The starting design was a nanobody that lay across a helix, a loop and a strand of S-adenosylmethionine decarboxylase from Flavobacteriaceae.

Target: MKKNNEKYIALKAEMFHFDTWLSTTNTDQLKHELETLLIDSGFNIVNFIEHNFPIKGYTAVWLLAESHLAIHTFPDQEKTYLQISSCNENKLAVLKQKIKIT

Starting nanobody: QVQLQESGGGLVQPGGSLRLSCAASGSIYHILNMGWYRQAPGKQREQVATIYGRDYTEYADSVKGRFTISRDNAKNTVYLQMNSLKPEDTAVYYCNAFVRLKSGKSENSWGQGTQVTVSS

Predicted structure:
């Protein structure tokens, strides 16, 4: 339900998803490169939270205006899970084409 | 290790306008968002406006339609255009930035504040 001055027809609610495994577990590299990727793909970062779990790994979430990107590292297996959801298919498509971090 | 430098405050009559600027410097990798908060005597600091990334903005209800936040990413600078100023806008205005440092750490940085006084 919209509260004010409607100028448009209600938009269709759809969510688009991408996930992949990365080989790096370096948290500073992940933060720098994923933020650059998000910015270059046109996403607006609203907030960021992170946590190091002793022994088990690192988790971080970027809250985006359109949804979120999350990572989970598994340093004992030398890999990191990345997932992103967005209601903006075009920005997500650009991100998928630009991702170079492995 | 980010420094925020505000400017543009001052004394203005009701109905007048001011433009605040805040430039960020230091070991910055990205500025994730920048914004303005204000604190009047005896009150808690409150959000006035924040710009996230390129084009997503939030405003306090009390300033919507009168204040406009904008950002020059090349200069790491945020601006607050304040129109139709009212006596209740009188406060110290603080610049805030949420920053990814070159070290990888994040930092929530504050300026020293600039006084805005709206009085006849």
């Amino acid at each position: 339900m919209k509260k004010n001055n409607e100028k448009y027809i209600a938009l269709k609610a759809e969510m688009f998803h991408f996930d992949t495994w990365l080989s790096t577990t370096n948290t500073d590299q992940l933060k720098h490169e994923l933020e650059t990727l998000l910015i270059d793909s046109g996403f607006n970062i609203v907030n960021f939270i992170e946590h190091n779990f002793p022994i088990k790994g690192y988790t971080a979430v970027w809250l985006l205006a359109e949804s979120h990107l999350a990572i989970h590292t598994f340093p004992d297996q030398e890999k990191t899970y990345l997932q992103i959801s967005s209601c903006n298919e075009n920005k997500l498509a650009v991100l998928k084409q630009k991702i170079k971090i492995t | 290790q980010v420094q925020l430098q505000e400017s543009g405050g001052g004394l203005v009559q009701p109905g007048g306008s001011l433009r605040l600027s805040c430039a960020a410097s230091g070991s910055i990798y990205h500025i994730l968002n920048m914004g303005w908060y204000r604190q009047a005597p005896g009150k808690q600091r409150e959000q006035v406006a924040t710009i996230y990334g390129r084009d997503y903005t939030e405003y306090a209800d009390s300033v919507k339609g009168r204040f406009t936040i904008s950002r020059d990413n090349a200069k790491n600078t945020v601006y607050l255009q304040m129109n139709s100023l009212k006596p209740e806008d009188t406060a110290v205005y603080y610049c805030n930035a949420f920053v990814r440092l070159k070290s990888g750490k994040s930092e929530n940085s504050w300026g020293q504040g600039t006084q805005v006084t709206v009085s006849s």

CDR1 lay mainly along the target helix at H32, E35, T36 and I39, CDR2 covered target N44 and V46, and CDR3 reached from the helix to the strand's F48. Numbering is sequential along each chain. All structures and binding effects were computed, and none was measured.

## Design 1: CDR3

S103->Y with G104->E gave a far worse predicted binder, with no reliable pose. S103 had grazed target D28 and H32, and the G104 backbone had hydrogen-bonded to target K31. Added bulk or an acid near D28 may have been responsible.

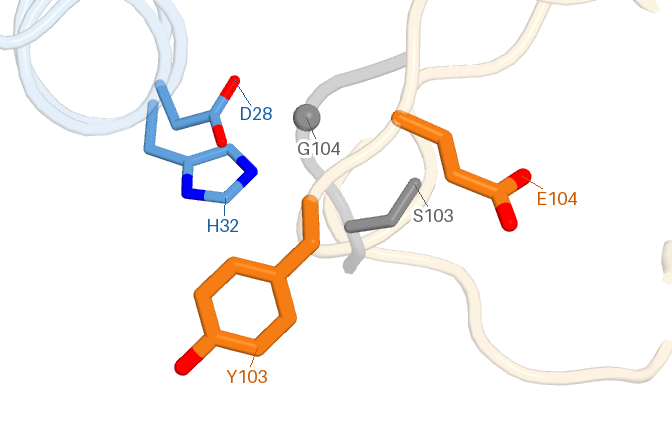
S103->Y and G104->E laid onto the earlier pose near target D28 and H32, with old side chains gray, new ones orange and target residues blue. Throughout, dashed lines are the polar contacts of just the one model drawn; some don't hold up in repeat predictions, and the text doesn't count them.

## Design 2: CDR1 and CDR2

With H30->F and Y56->K, the modelled binder ranked far below the current lead and did not dock convincingly. Phenylalanine could not make H30's hydrogen bonds to target E35 and T36, and lysine replaced a ring resting on target N44, V46 and A65.

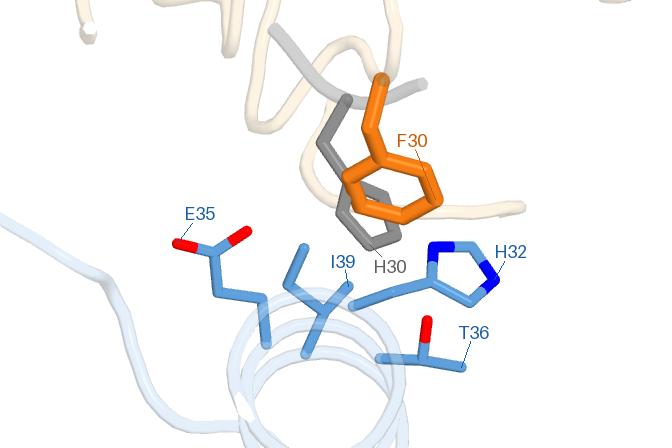
H30->F beside target H32, E35, T36 and I39.

## Design 3: CDR1 and CDR3

Y29->S with F98->Y was predicted to weaken binding sharply, leaving the pose uncertain. Y29 had leaned on target H32, and F98 on target F48. Either the lost ring or the added hydroxyl could have mattered.

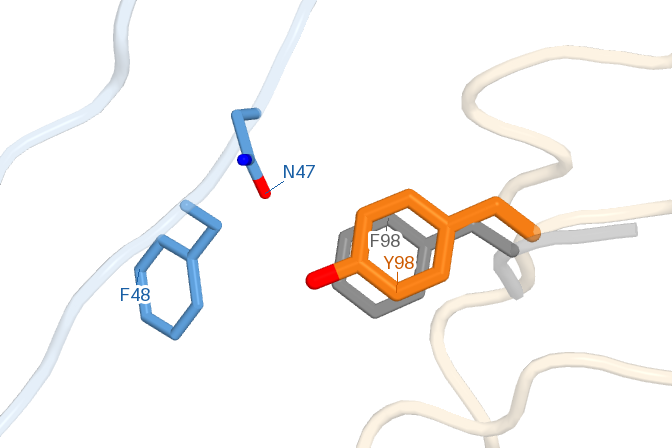
F98->Y beside target N47 and F48.

## Design 4: CDR1 and CDR3

H30->I with F98->L made a worse predicted binder. I30 kept the packing on target I39 but gave up E35 and T36, while L98 lost target F48 and only brushed the strand. A new hydrogen bond from binder Y29 to target T36 apparently did not compensate.

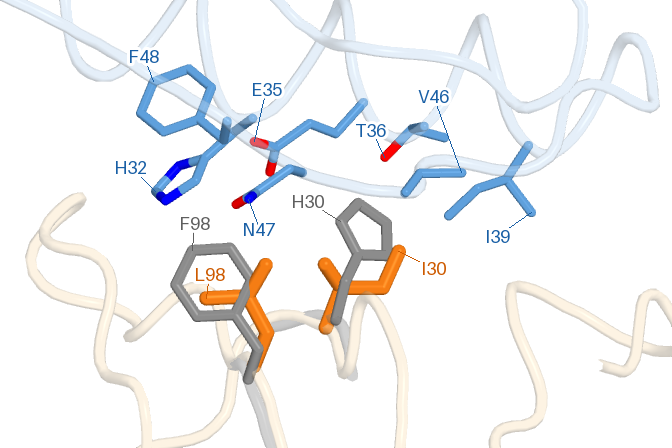
H30->I and F98->L near target E35, T36, I39 and F48.

## Design 5: CDR3

With K102->Q and G104->F, the prediction fell below the current lead. Q102 lost a marginal contact with target H32. F104 kept the backbone bond to target K31 and added packing on D28 and H32. However, binder H30 left target T36 and binder R100 stopped packing on K31, suggesting that the interface had shifted.

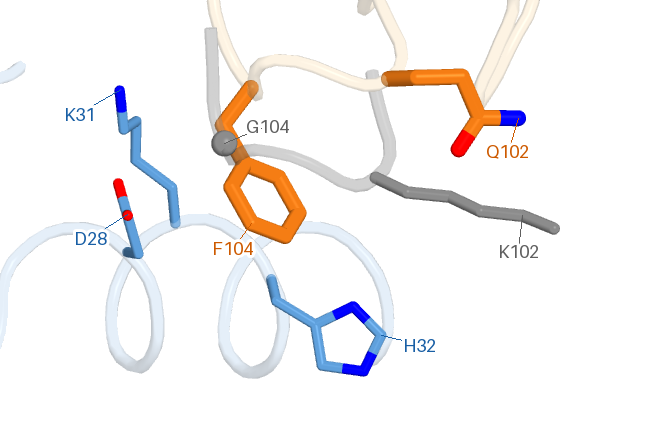
K102->Q and G104->F near target D28, K31 and H32.

## Design 6: CDR1 and CDR2

In the computation, L32->V with Y52->W weakened binding greatly and yielded no trustworthy pose. Binder L32 had rested on target E35, and Y52 on target V46. Valine may have been too short, or tryptophan too large.

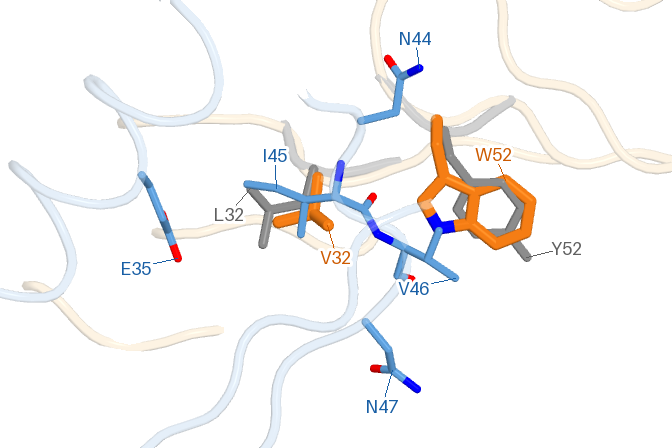
L32->V and Y52->W laid onto the earlier pose near target E35 and V46.

## Design 7: CDR2 and CDR3

Y52->L with F98->L produced a much poorer predicted binder, without a settled pose. The mutations removed the rings covering target V46 and F48, and leucine may offer too little flat surface for this strand.

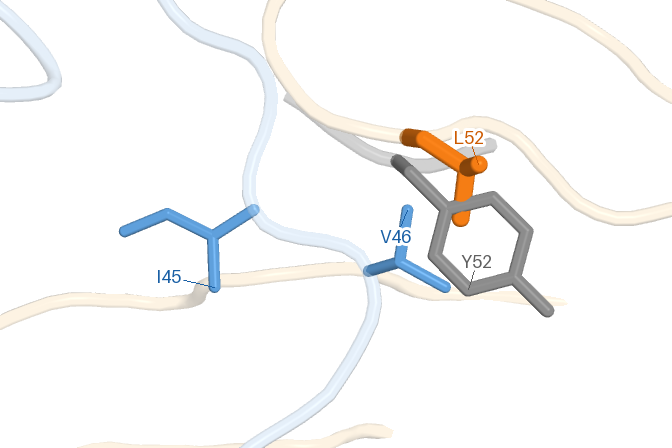
Y52->L beside target I45 and V46.

## Design 8: CDR3

With K105->R, the modelled binder ranked alongside the current lead, and the mutation was not kept. Neither side chain touched the target consistently, and the charge was unchanged.

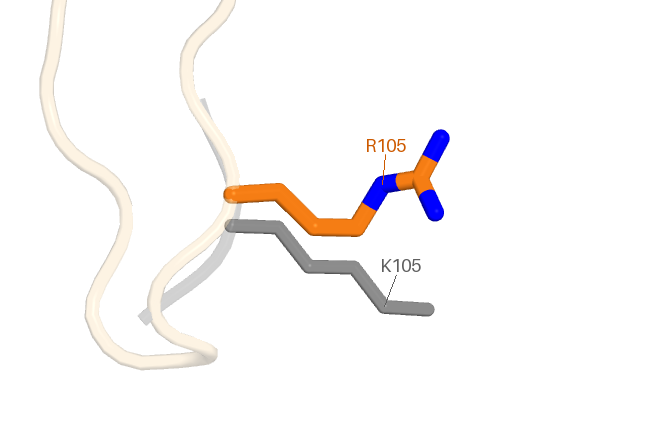
K105->R, with no target residue close enough to draw.

## Design 9: CDR1 and CDR3

Y29->N with R100->V was predicted to weaken binding severely, and no dependable pose emerged. Y29 had packed on target H32. R100 had lain against target K31, H32 and F48 and formed a salt bridge with E35, a role that short, uncharged valine could not fill.

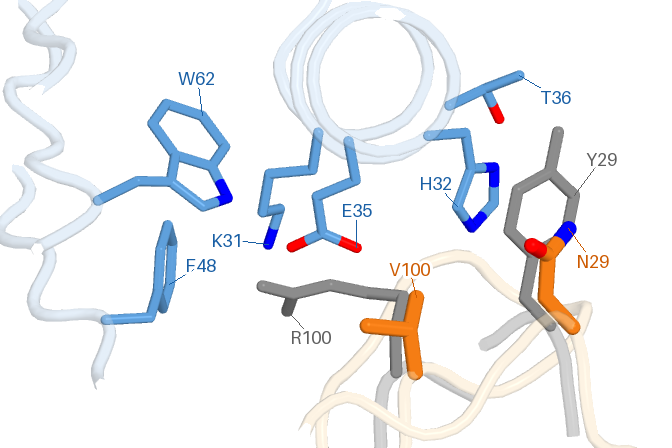
Y29->N and R100->V laid onto the earlier pose near target K31, H32, E35 and F48.

## Design 10: CDR1

Y29->D with L32->A gave a far worse predicted binder that could not be placed reliably. Both mutations shrank side chains lying on target H32 and E35, and aspartate also brought negative charge toward a helix bearing acids.

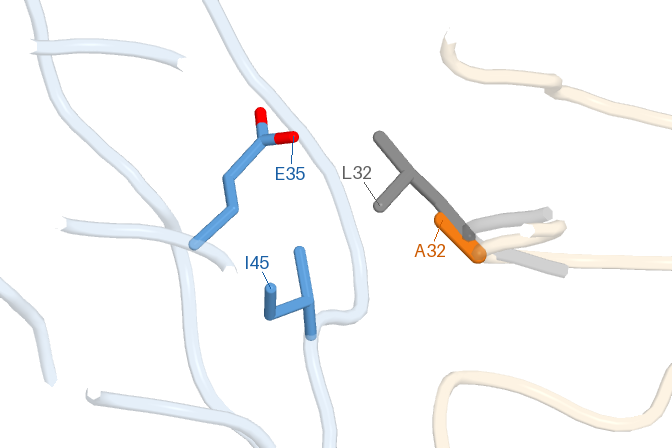
L32->A laid onto the earlier pose near target E35 and I45.

## Design 11: CDR2

With G53->K and Y56->M, the modelled binder ranked below the current lead. G53 had skimmed target N44, whereas K53 reached I39; M56 retained only N44. Binder N33 and Y52 gained contacts with the target loop, but binder H30 lost T36 and its packing on E35, which may have outweighed them.

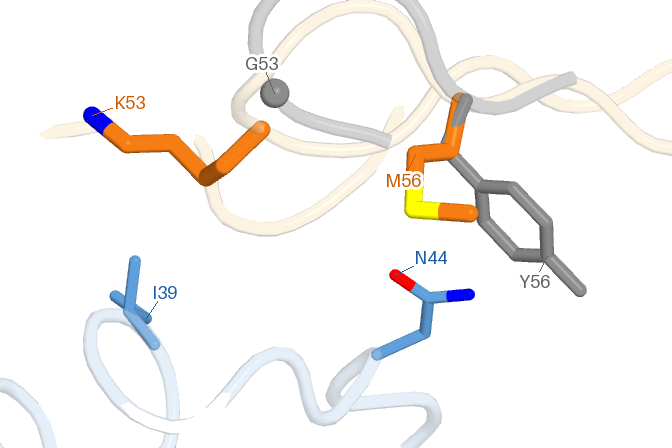
G53->K and Y56->M near target I39 and N44, with the old binder laid onto the new pose.

## Design 12: CDR2

R54->N was predicted to strengthen binding, and this design became the current lead. R54 had offered only a backbone hydrogen bond to target N44. N54 bonded to N44 and the backbone of target G42 and F43, and packed on I39 and G42. A short amide seems well matched to this loop's exposed backbone.

Its neighbours adjusted too. Binder N33 gained a bond to the target I45 backbone, Y52 moved from target V46 to N44, and F98 picked up V46. Binder H30 and Y56 let go of target I39 and A65, respectively.

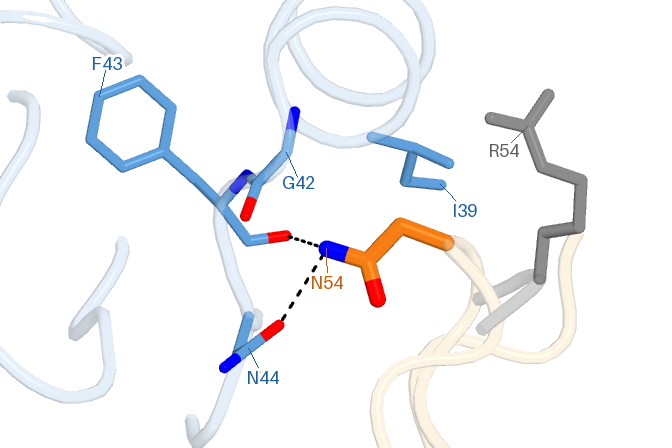
R54->N near target I39, G42, F43 and N44, with the old binder laid onto the new pose.

## Design 13: CDR2

Y52->L with Y56->R made a far worse predicted binder, with no credible pose. Both tyrosines had packed on target N44, and Y52 also on I45, so the pair stripped the aromatic cover from that loop.

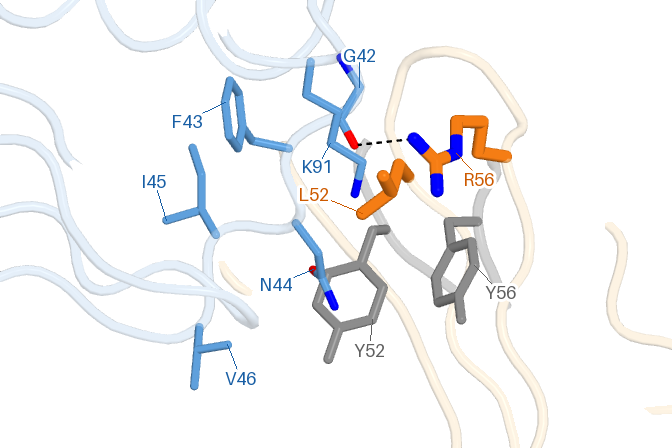
Y52->L and Y56->R near target N44, I45 and V46.

## Design 14: CDR3

With R100->G, the prediction dropped far below the current lead, and docking became uncertain. Glycine removed the salt bridge to target E35 and the packing on F48. This single mutation suggested that the arginine was worth far more than any repulsion from nearby target K31.

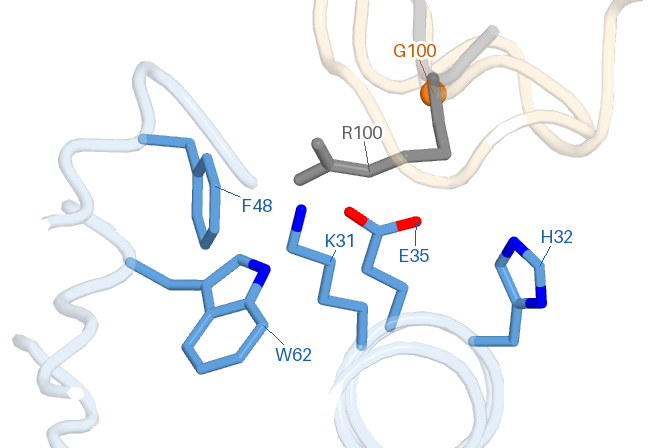
R100->G near target K31, E35 and F48.

## Design 15: CDR3

F98->M was predicted to weaken binding greatly. Methionine kept target N47 and F48 but lost V46, and binder N54 stopped packing on target G42. A rigid ring may seat better on the strand, though these modest changes hardly explain so large a drop.

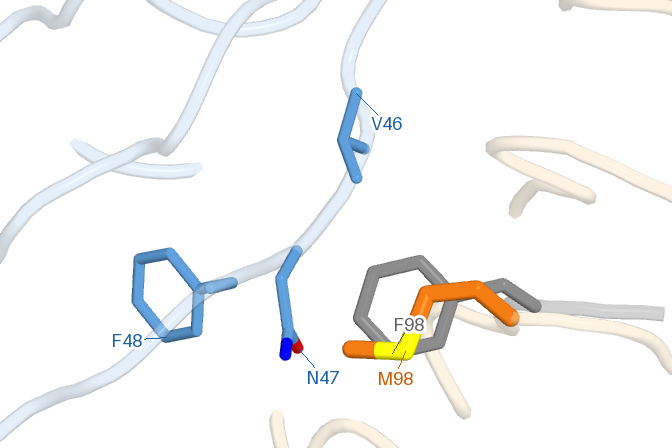
F98->M beside target V46, N47 and F48.

## Design 16: CDR1

H30->R with L32->M gave a better predicted binder, and both were carried into the current lead. R30 kept the histidine's contacts with target E35 and T36, adding a salt bridge to E35, a bond to the H32 backbone and packing on I39. A long, basic side chain plausibly suits this helix face. Binder M32 packed on target E35 and I45 as leucine had, and binder R100 regained packing on target K31.

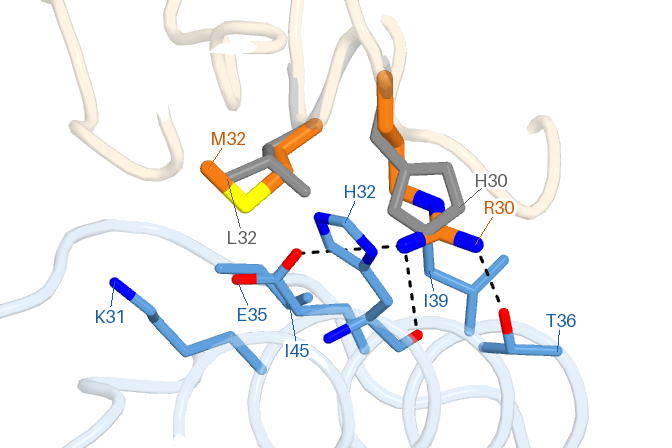
H30->R and L32->M near target H32, E35, T36, I39 and I45.

## Design 17: CDR1 and CDR3

With R30->Y and F98->L, the modelled binder ranked below the current lead. Y30 hydrogen-bonded to target E35 but lost the salt bridge, along with H32, T36 and I39. L98 held target N47 without V46 or F48. Binder N33 gained a bond to the target V46 backbone, apparently too little to offset this.

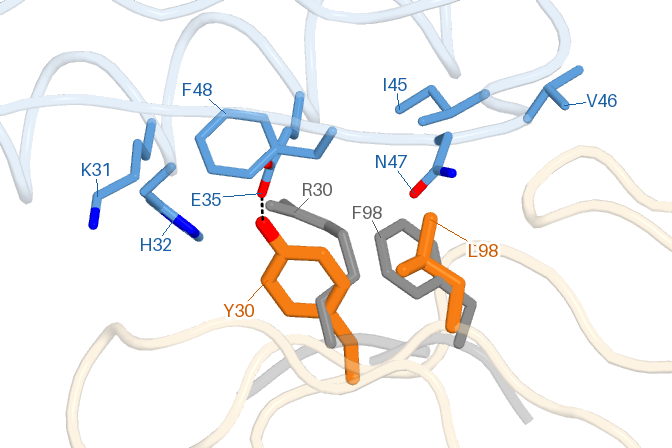
R30->Y and F98->L near target E35, V46, N47 and F48.

## Design 18: CDR1 and CDR3

M32->L with K102->R was predicted to leave binding about unchanged, and neither was kept. Leucine covered target E35 and I45 as methionine had, position 102 remained out of steady contact, and binder R100 lost packing on target K31. This pointed to R30 as the likelier source of the earlier gain, though it was never tested alone.

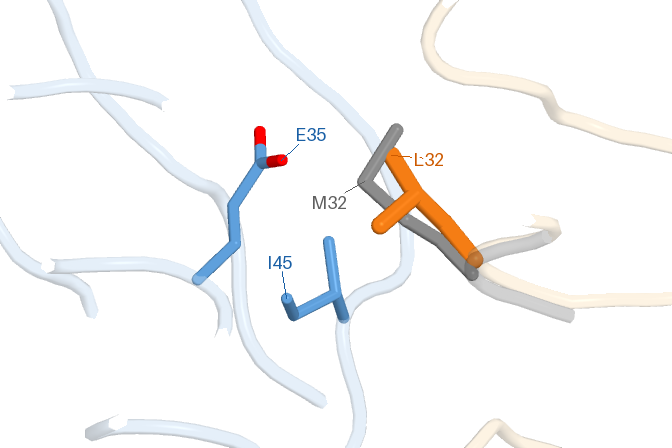
M32->L beside target E35 and I45.

## Design 19: CDR1 and CDR3

M32->Y with S106->R produced a far worse predicted binder. Y32 kept the packing and added a hydrogen bond to target E35. Where serine had grazed target F48, R106 packed on it and formed a salt bridge with E35, close to like-charged target K31. Despite further gains elsewhere, binder Y29 and R30 lost their contacts with target H32, and R30 its packing on E35. Crowding around E35 may have displaced CDR1.

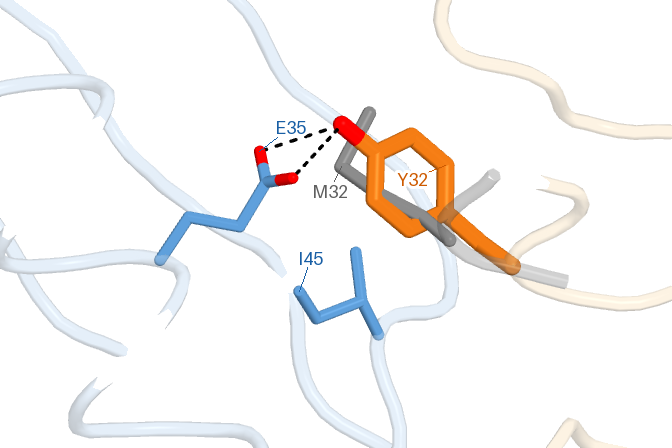
M32->Y beside target E35 and I45.

## The resulting nanobody

The best was design 16, carrying H30->R, L32->M and R54->N. It had a confidently modelled interface and was predicted to bind far better than the start.

Final sequence: QVQLQESGGGLVQPGGSLRLSCAASGSIYRIMNMGWYRQAPGKQREQVATIYGNDYTEYADSVKGRFTISRDNAKNTVYLQMNSLKPEDTAVYYCNAFVRLKSGKSENSWGQGTQVTVSS

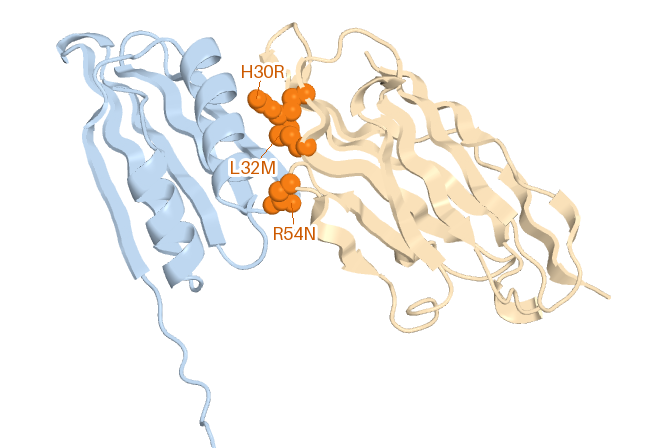
The final complex, with the target pale blue, the binder pale orange and the changed side chains as orange spheres.

On the target helix, the predictions favor arginines at binder positions 30 and 100 pairing with E35, supported by methionine or leucine at 32. At the target's G42 to I45 loop, they favor a short amide at binder 54, with binder N33 also bonding to the backbone. On the strand, they favor phenylalanine at binder 98 across target V46 to F48.

Binder Y29, Y52, Y56 and G104 seem best retained, although they were only changed in pairs, while binder 102 and 105 tolerated arginine in place of lysine. The predictions argue against shortening R100, replacing F98, or adding bulk and contacts that loosen CDR1's hold on the helix.